# Side-chain swaps in a nanobody against a putative XRE family regulator

The target is a putative XRE family transcriptional regulator, or possibly one domain of it.

Target sequence: MKSFQDFRSDLAKEDPELFISLEIVGKLIAARDRHKISQRKLSELSGVPQKTISRIENGLDVPKMQTLIKLTDALDL

Starting nanobody: QVQLVESGGGLVQAGASLRLSCAASGSIFRFPMHFMGWYRQAPGKQRELVAAILWAVPYTNYADSVKGRFTISRDRAKNMVYLQMNSLKPEDTAVYYCNFGSERDDKDKESWGQGTQVTVSS

Folding the sequences together gives this model.
């Protein structure tokens, strides 16, 4: 490992599920910004508690697959 | 928006151990793939990444030169990152810095703390 990019690449090889989960969160943040909706509105649309969305977007928690499915469905991803 | 304060350096003999600490404050968790890292810079050399940890889950990685000797860890409740350095060698002599890594935080990589000096004598 020589850089954070190498760290990301190694994570993608060693734990692809974790890597993909975090990459999907990045796409969720971008999609929410593109649709100009709040975390509260996304909570209403998805059924995911707003606090959970906030923690996931701030890198405090890794989302469960069920949570990712609800959020992606709400944002038409 | 994040402040990082390094401590725990010192002068030790080869084979000794040291534990570095990094106190993080402010809004350090802006993006989901948030990494914290320890860097070092020896005189006349470029700053190099030696250990990194993912904040959400304790996935770690190391530079080859320190693998098996150094251990990165974090305490999420205290917003602390640590570097346990065992079997220290003279070539480990450097100023050690902590910083976060994120694809969106390139501006924050231009803001480094004073670091903590580690000197390993033979």
């Amino acid at each position: 490992m020589k850089s954070f990019q190498d760290f990301r690449s190694d994570l993608a090889k060693e734990d692809p599920e974790l890597f993909i989960s975090l990459e999907i969160v990045g796409k969720l943040i971008a999609a929410r910004d593109r649709h100009k909706i709040s975390q509260r509105k996304l909570s209403e649309l998805s059924g995911v508690p707003q606090k959970t969305i906030s923690r996931i977007e701030n890198g405090l928690d890794v989302p469960k697959m069920q949570t990712l499915i609800k959020l992606t469905d709400a944002l038409d991803l | 928006q994040v402040q990082l304060v390094e401590s725990g350096g010192g002068l030790v003999q080869a084979g000794a151990s040291l534990r570095l600490s990094c106190a993080a404050s402010g809004s350090i968790f802006r993006f989901p793939m948030h990494f914290m890292g320890w860097y070092r810079q020896a005189p006349g050399k470029q700053r190099e990444l030696v250990a990194a940890i993912l904040w959400a889950v304790p996935y770690t990685n190391y530079a080859d030169s320190v693998k098996g000797r150094f251990t990165i860890s974090r305490d999420r409740a205290k917003n602390m990152v640590y570097l346990q350095m065992n079997s220290l060698k003279p070539e480990d002599t450097a100023v050690y810095y902590c910083n976060f890594g994120s694809e969106r935080d390139d501006k924050d990589k231009e803001s480094w703390g004073q670091g903590t000096q580690v000197t390993v004598s033979s």

The site is largely helical. It includes the target's nonpolar Phe4, Phe7, Leu11 and Leu22, charged residues such as Arg8 and Asp33, the N-terminus, and a loop from Gly59 to Val62. Both chains are numbered sequentially, without an antibody numbering scheme. All structures and effects on binding are computed rather than measured. Each variant is compared with its parent, the best design up to that point.

## Pro32Thr/Leu54Phe

After Pro32Thr/Leu54Phe, the binder is predicted to bind more loosely. In the parent, Pro32 of CDR1 rests on target Val25, Gly26 and Ile29, and Leu54 of CDR2 on target Leu18 and Leu22. The variant cannot be placed reliably, perhaps because proline's rigidity is lost or phenylalanine is too bulky.

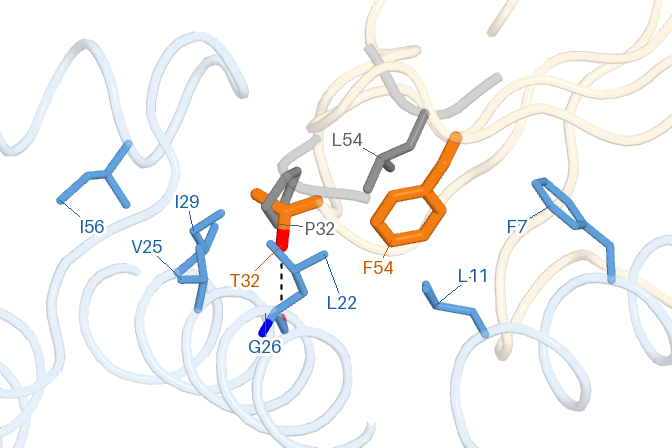
Pro32Thr/Leu54Phe near target Leu22, Val25 and Ile29, with old side chains gray, new ones orange and target residues blue. Each close-up shows one of several predicted models, with close polar atoms joined by dashes; some don't hold up in repeat predictions, and the text doesn't count them.

## Met36Arg/Leu54Asn/Gly101Ala

With Met36Arg/Leu54Asn/Gly101Ala, the binder is modelled to bind much less readily, and no dependable pose emerges. The parent's Met36 has no stable target contact, and its Gly101, in CDR3, only grazes target Phe4. Replacing Leu54 with a polar amide beside target leucines is a plausible cost, though not an isolated one.

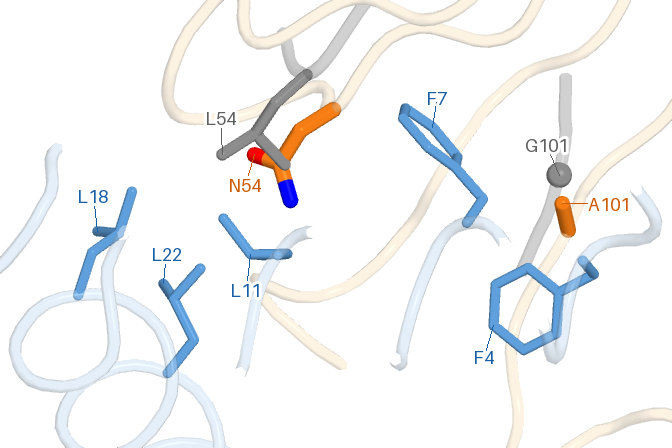
Leu54Asn and Gly101Ala with target Phe4, Leu18 and Leu22.

## Arg30Lys/Gly101Ser

Should the binder carry Arg30Lys/Gly101Ser, its predicted affinity will hold about steady. Lysine keeps arginine's charge and its glancing contact with target Glu57. Ser101 packs against target Phe4, but CDR2 loses contacts with target Leu18 and Val62, possibly offsetting the gain. The parent is retained.

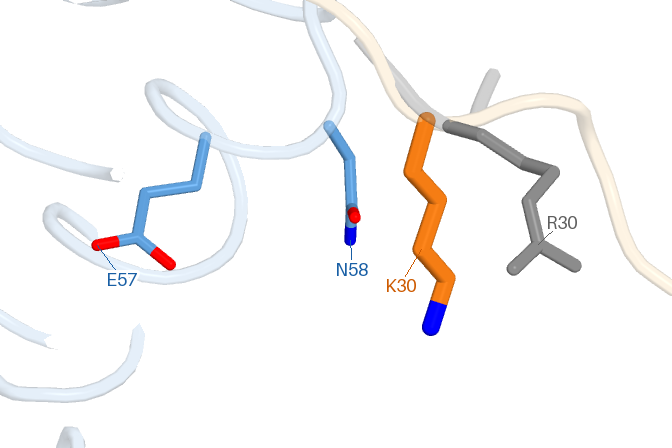
Arg30Lys beside target Glu57 and Asn58.

## Pro32Val/Tyr59Asp

After Pro32Val/Tyr59Asp, the binder is expected to bind far more loosely, and its placement becomes uncertain. The parent's Tyr59, in CDR2, packs on target Phe7, Leu11 and Glu14 and hydrogen-bonds to Glu14 and the Leu11 backbone. Aspartate lacks the ring and may repel Glu14, although losing Pro32 could also contribute.

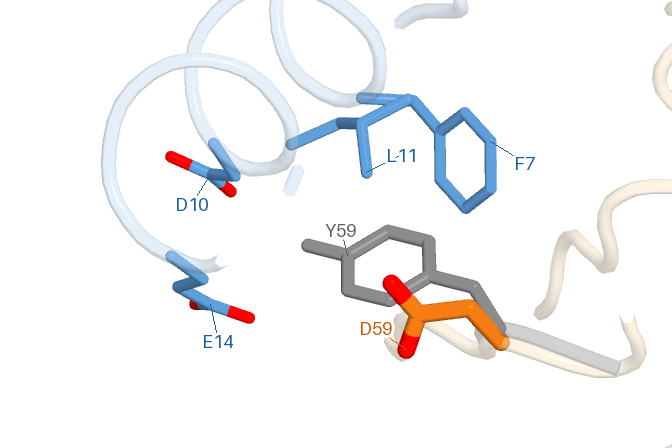
Tyr59Asp, laid onto the parent's pose, with target Phe7, Asp10, Leu11 and Glu14.

## Ala52Leu/Ala56Tyr

With Ala52Leu/Ala56Tyr, the binder is predicted to bind less readily. In the parent's CDR2, Ala52 sits against target Met1 and Phe7, while Ala56 brushes target Gly59, Leu60 and Val62. The variant has no trustworthy pose, suggesting that at least one larger side chain does not fit.

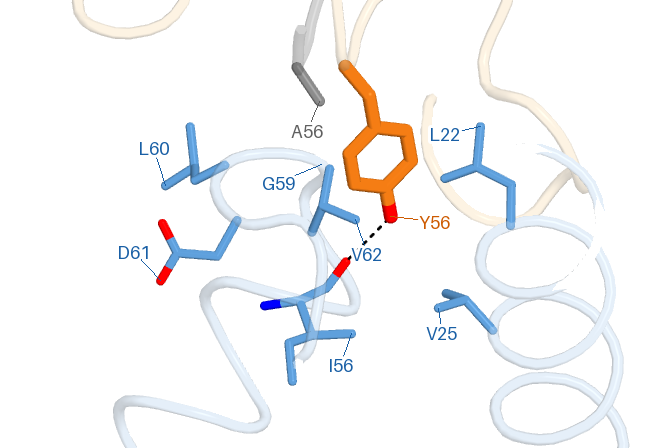
Ala56Tyr beside the target loop from Gly59 to Val62.

## Phe29Gln/Pro32Asn

Should the binder carry Phe29Gln/Pro32Asn, its modelled affinity will fall. Gln29 gives up the phenylalanine's packing on target Asn58 and Leu60, and Asn32 leaves the patch around target Val25 to skim Ala30. The binder shifts, presumably because polar amides replace this nonpolar packing poorly.

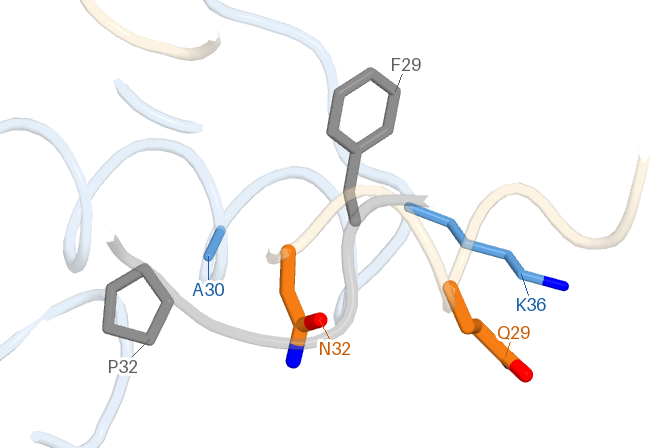
Phe29Gln/Pro32Asn with target Ala30 and Lys36, the parent laid onto the new pose.

## Phe35Leu/Tyr59Gly/Gly101Asp

After Phe35Leu/Tyr59Gly/Gly101Asp, the binder is predicted to bind more loosely. In a shifted pose, Leu35 of CDR1 keeps target Phe4 and Phe7 but trades Leu11 for Arg8, with which Asp101 forms a salt bridge. Gly59 loses the tyrosine's hydrogen bonds and nearly all its packing, which may outweigh the new charge pair.

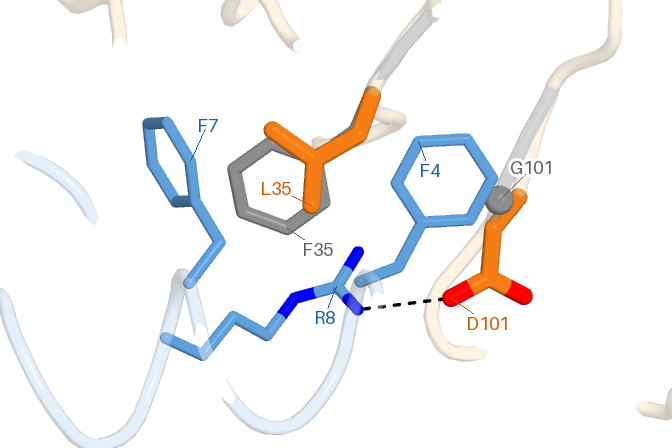
Phe35Leu and Gly101Asp with target Phe4, Phe7 and Arg8, the parent laid onto the new pose.

## Ile28Phe/Ala56Val

With Ile28Phe/Ala56Val, the binder is modelled to bind much more readily, and this variant becomes the parent. Val56 packs along target Gly59, Leu60, Asp61 and Val62, a loop that alanine hardly reached. The binder's Phe31 gains a backbone hydrogen bond with target Gly59, although Leu54 loses its packing on Leu18 and Leu22.

Position 28, in CDR1, makes no lasting contact before or after. A compact, branched side chain filling the space at 56 is therefore the likelier explanation, but the swaps are not separated.

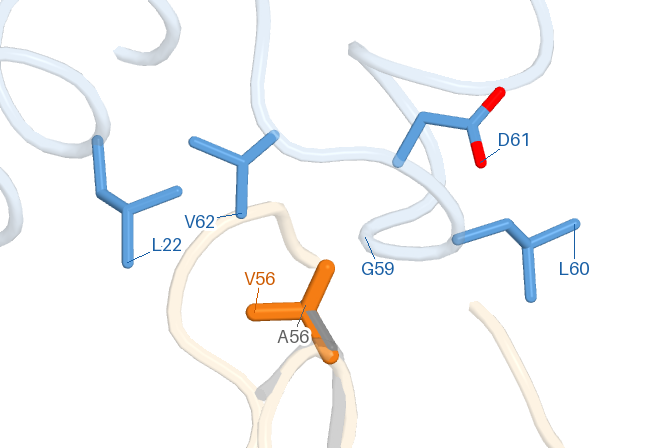
Ala56Val with target Leu22 and the loop from Gly59 to Val62.

## Phe35Tyr/Val57Thr

Should the binder carry Phe35Tyr/Val57Thr, its predicted affinity will drop. Tyr35 extends this parent's contact with target Phe4 to Phe7 and Arg8, while Thr57 of CDR2, like valine, only grazes target Leu18. The cost may lie elsewhere in CDR1, where Phe31 loses its bond to target Gly59 and Pro32 leaves target Val25.

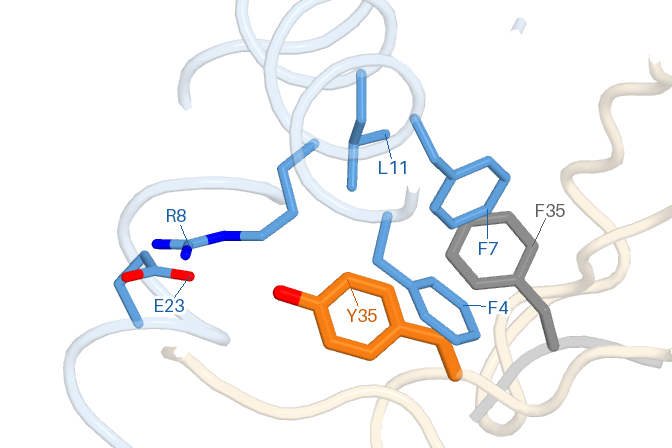
Phe35Tyr with target Phe4, Phe7 and Arg8.

## Arg30Ser/Pro32Arg/Gly101Asp

After Arg30Ser/Pro32Arg/Gly101Asp, the binder is expected to bind more loosely. Asp101 again pairs with target Arg8, but Ser30 only skims target Ile29, and Arg32 abandons proline's packing on target Val25 and Ile29. The pose shifts, suggesting that a long, charged side chain suits this nonpolar patch poorly.

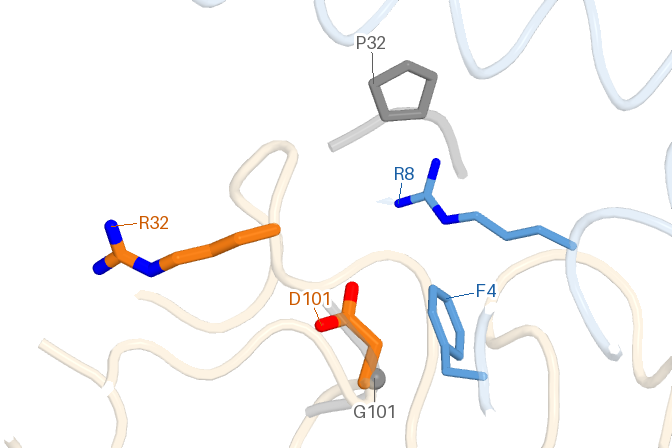
Pro32Arg and Gly101Asp with target Phe4 and Arg8, the parent laid onto the new pose.

## Phe29Ser/Val57Thr/Glu103Ile

With Phe29Ser/Val57Thr/Glu103Ile, the binder is predicted to bind more readily, and all three swaps are carried forward. Ile103 of CDR3 packs on target Arg8, whose side chain has a nonpolar stem, whereas glutamate had no stable partner. Thr57 settles on target Leu18, and the binder's Arg30 gains a salt bridge with target Asp33. Position 29 only brushes target Asn58 either way. The gain may be shared among the swaps.

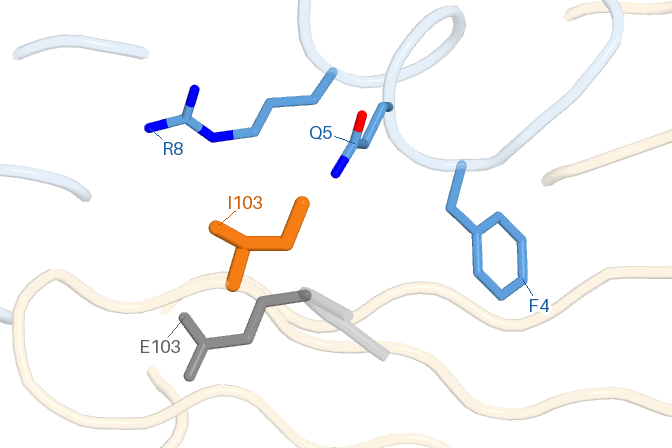
Glu103Ile with target Phe4, Gln5 and Arg8.

## Ala52Val/Asp106Phe

Should the binder carry Ala52Val/Asp106Phe, its computed affinity will fall sharply. Phe106 of CDR3 finds new packing on target Phe4 and Gln5. However, Val52 loses alanine's contact with Phe4, and the binder's Met33 leaves target Phe19 and Leu22. Added bulk at either position may prevent close seating.

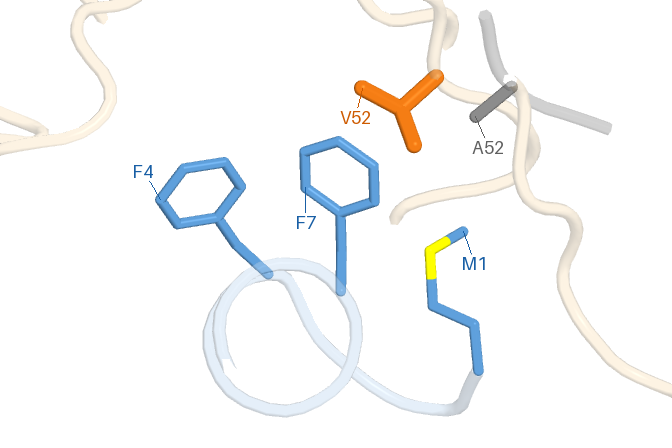
Ala52Val against target Met1, Phe4 and Phe7.

## Phe35Tyr/Ile103Thr

After Phe35Tyr/Ile103Thr, the binder is predicted to bind more tightly, and the variant becomes the parent. Tyr35 keeps the ring's packing on target Phe4, Phe7 and Arg8 and adds a hydrogen bond to Arg8. Position 103 leaves Arg8, as threonine packs on target Leu22 and hydrogen-bonds to the backbone of Leu22 and Gly26. Its methyl and hydroxyl groups allow both kinds of contact, which isoleucine cannot offer. Since Phe35Tyr earlier accompanied a loss, Thr103 may matter more.

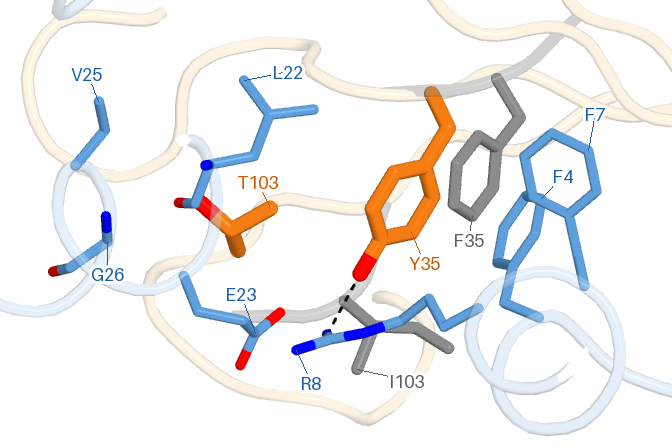
Phe35Tyr/Ile103Thr with target Phe4, Phe7, Arg8, Leu22 and Gly26.

## His34Ser/Leu54Tyr

With His34Ser/Leu54Tyr, the binder is modelled to bind far less readily and has no reliable pose. In the parent, His34 of CDR1 hydrogen-bonds to the backbone of target Glu57, and Leu54 nestles among target Phe7, Leu11 and Leu22. Serine may be too short for the first role, and tyrosine too large for the second.

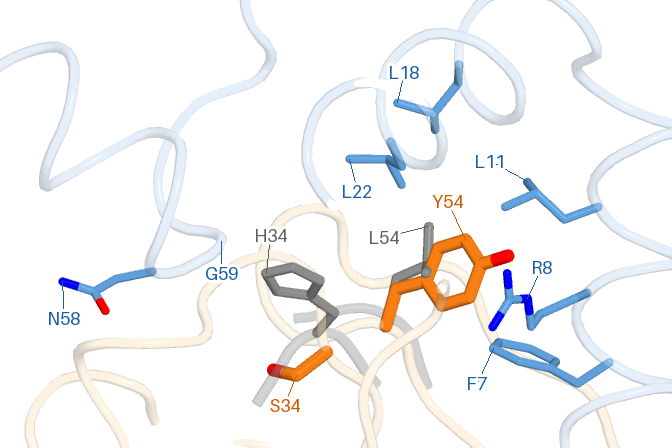
His34Ser/Leu54Tyr, laid onto the parent's pose, with target Phe7, Leu11, Leu22 and Asn58.

## Tyr35Phe/Asp108Glu

Should the binder carry Tyr35Phe/Asp108Glu, its predicted affinity will be roughly unchanged, so the parent stays. Phe35 preserves the packing without the hydrogen bond to target Arg8. In CDR3, Glu108 exchanges aspartate's contact with target Phe4 for a light touch on Gln5. The hydroxyl at 35 thus appears dispensable, again pointing to Thr103 for the earlier gain.

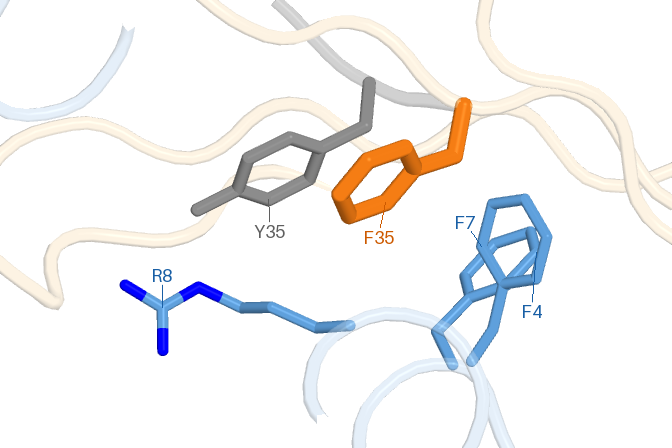
Tyr35Phe with target Phe4, Phe7 and Arg8.

## Val56Ile/Gly101Leu

After Val56Ile/Gly101Leu, the binder is expected to bind more loosely. Ile56 still packs on target Leu22 and the loop but loses valine's backbone hydrogen bond with target Gly59. Leu101 presses on target Phe4, while the binder's Pro32 leaves target Ile29 and Glu57. Either enlargement may disturb an already close fit.

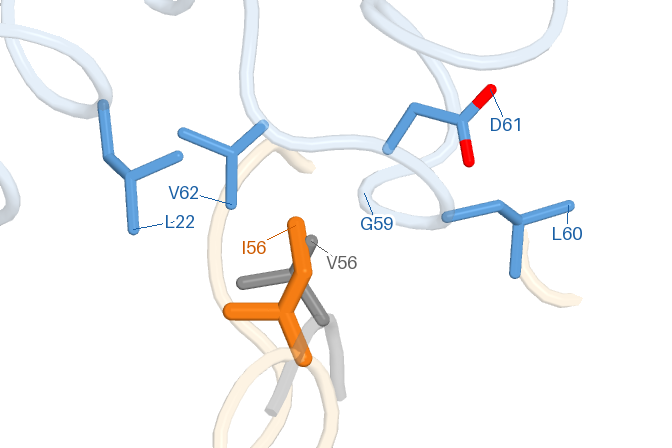
Val56Ile with target Leu22 and the loop from Gly59 to Val62.

## His34Tyr/Asn99Tyr/Arg104Trp

With His34Tyr/Asn99Tyr/Arg104Trp, the binder is predicted to bind much less readily. In CDR3, Tyr99 gains packing on target Phe4, and Trp104 covers target Gly26, Ile29 and Ala30. Yet arginine's salt bridge with target Asp33 disappears, as does His34's bond to target Glu57. Aromatic packing seemingly fails to repay these polar losses.

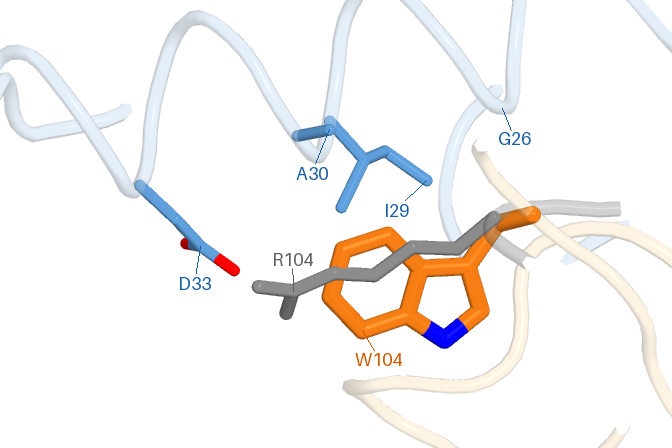
Arg104Trp with target Gly26, Ile29, Ala30 and Asp33.

## Gly37Asp/Asp105Tyr

Should the binder carry Gly37Asp/Asp105Tyr, its modelled affinity will fall steeply. In CDR3, Tyr105 exchanges a backbone hydrogen bond to target Arg8 for contacts with target Glu23, Gly26 and Lys27. Asp37 of CDR1 loses glycine's slight contact with target Phe4, and framework residues Tyr39 and Leu49 release Phe4, Met1 and Lys2. A charge near Phe4 may unsettle the target's N-terminus.

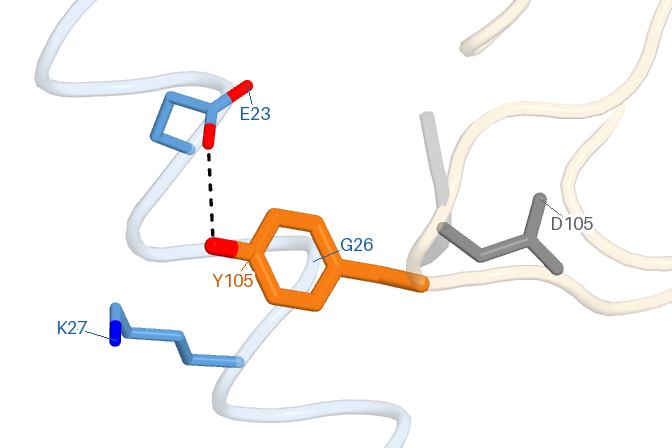
Asp105Tyr with target Glu23, Gly26 and Lys27.

## Ala52His/Asn99Val

After Ala52His/Asn99Val, the binder is predicted to bind far more loosely. Val99 grazes target Phe4 much as asparagine did. His52 keeps target Phe7 but loses Met1 and Phe4, and the framework again loses contacts with the target's N-terminus. As with leucine and valine at 52, crowding is a reasonable inference.

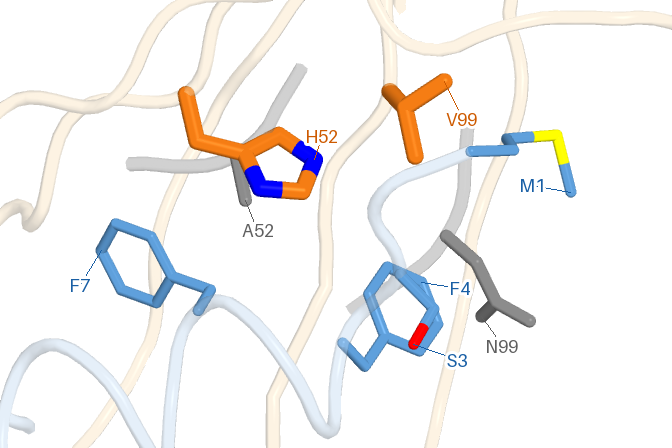
Ala52His/Asn99Val with target Met1, Ser3, Phe4 and Phe7.

## The resulting design and what the target favors

The best design carries Ile28Phe/Phe29Ser/Phe35Tyr/Ala56Val/Val57Thr/Glu103Thr. Its interface is modelled with confidence, and its predicted binding is far stronger than that of the starting nanobody.

Final sequence: QVQLVESGGGLVQAGASLRLSCAASGSFSRFPMHYMGWYRQAPGKQRELVAAILWVTPYTNYADSVKGRFTISRDRAKNMVYLQMNSLKPEDTAVYYCNFGSTRDDKDKESWGQGTQVTVSS

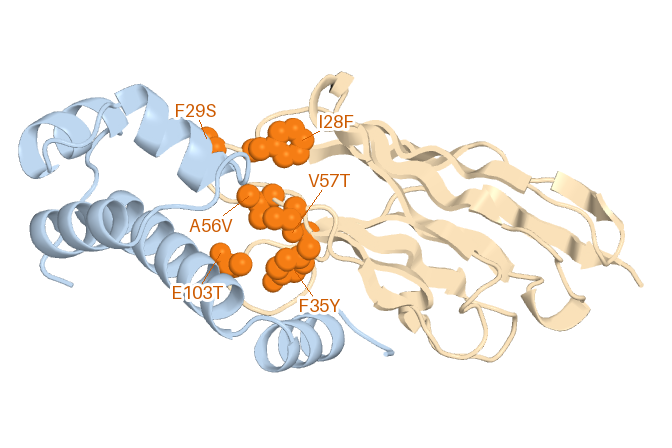
The final complex, with the target pale blue, the binder pale orange and side chains that differ from the start as orange spheres.

The predictions favor closely fitted nonpolar side chains over the target's Phe4, Phe7, Leu11 and Leu22. The binder supplies these through phenylalanine or tyrosine at 35, a small alanine at 52, leucine at 54 and tyrosine at 59, which also hydrogen-bonds to target Glu14. Valine at 56 suits the target's Gly59 loop, proline at 32 rests on target Ile29, and framework Tyr39 and Leu49 hold the target's N-terminus.

Around this core, the predictions favor well-placed polar groups: the binder's His34 and Thr103 bond to the target backbone, and its Arg30 and Arg104 pair with target Asp33. They disfavor enlarging Ala52, going beyond valine at 56, replacing Pro32, Leu54 or Tyr59, and trading polar anchors for aromatic bulk. Because every variant combines swaps, these preferences remain inferences about individual positions.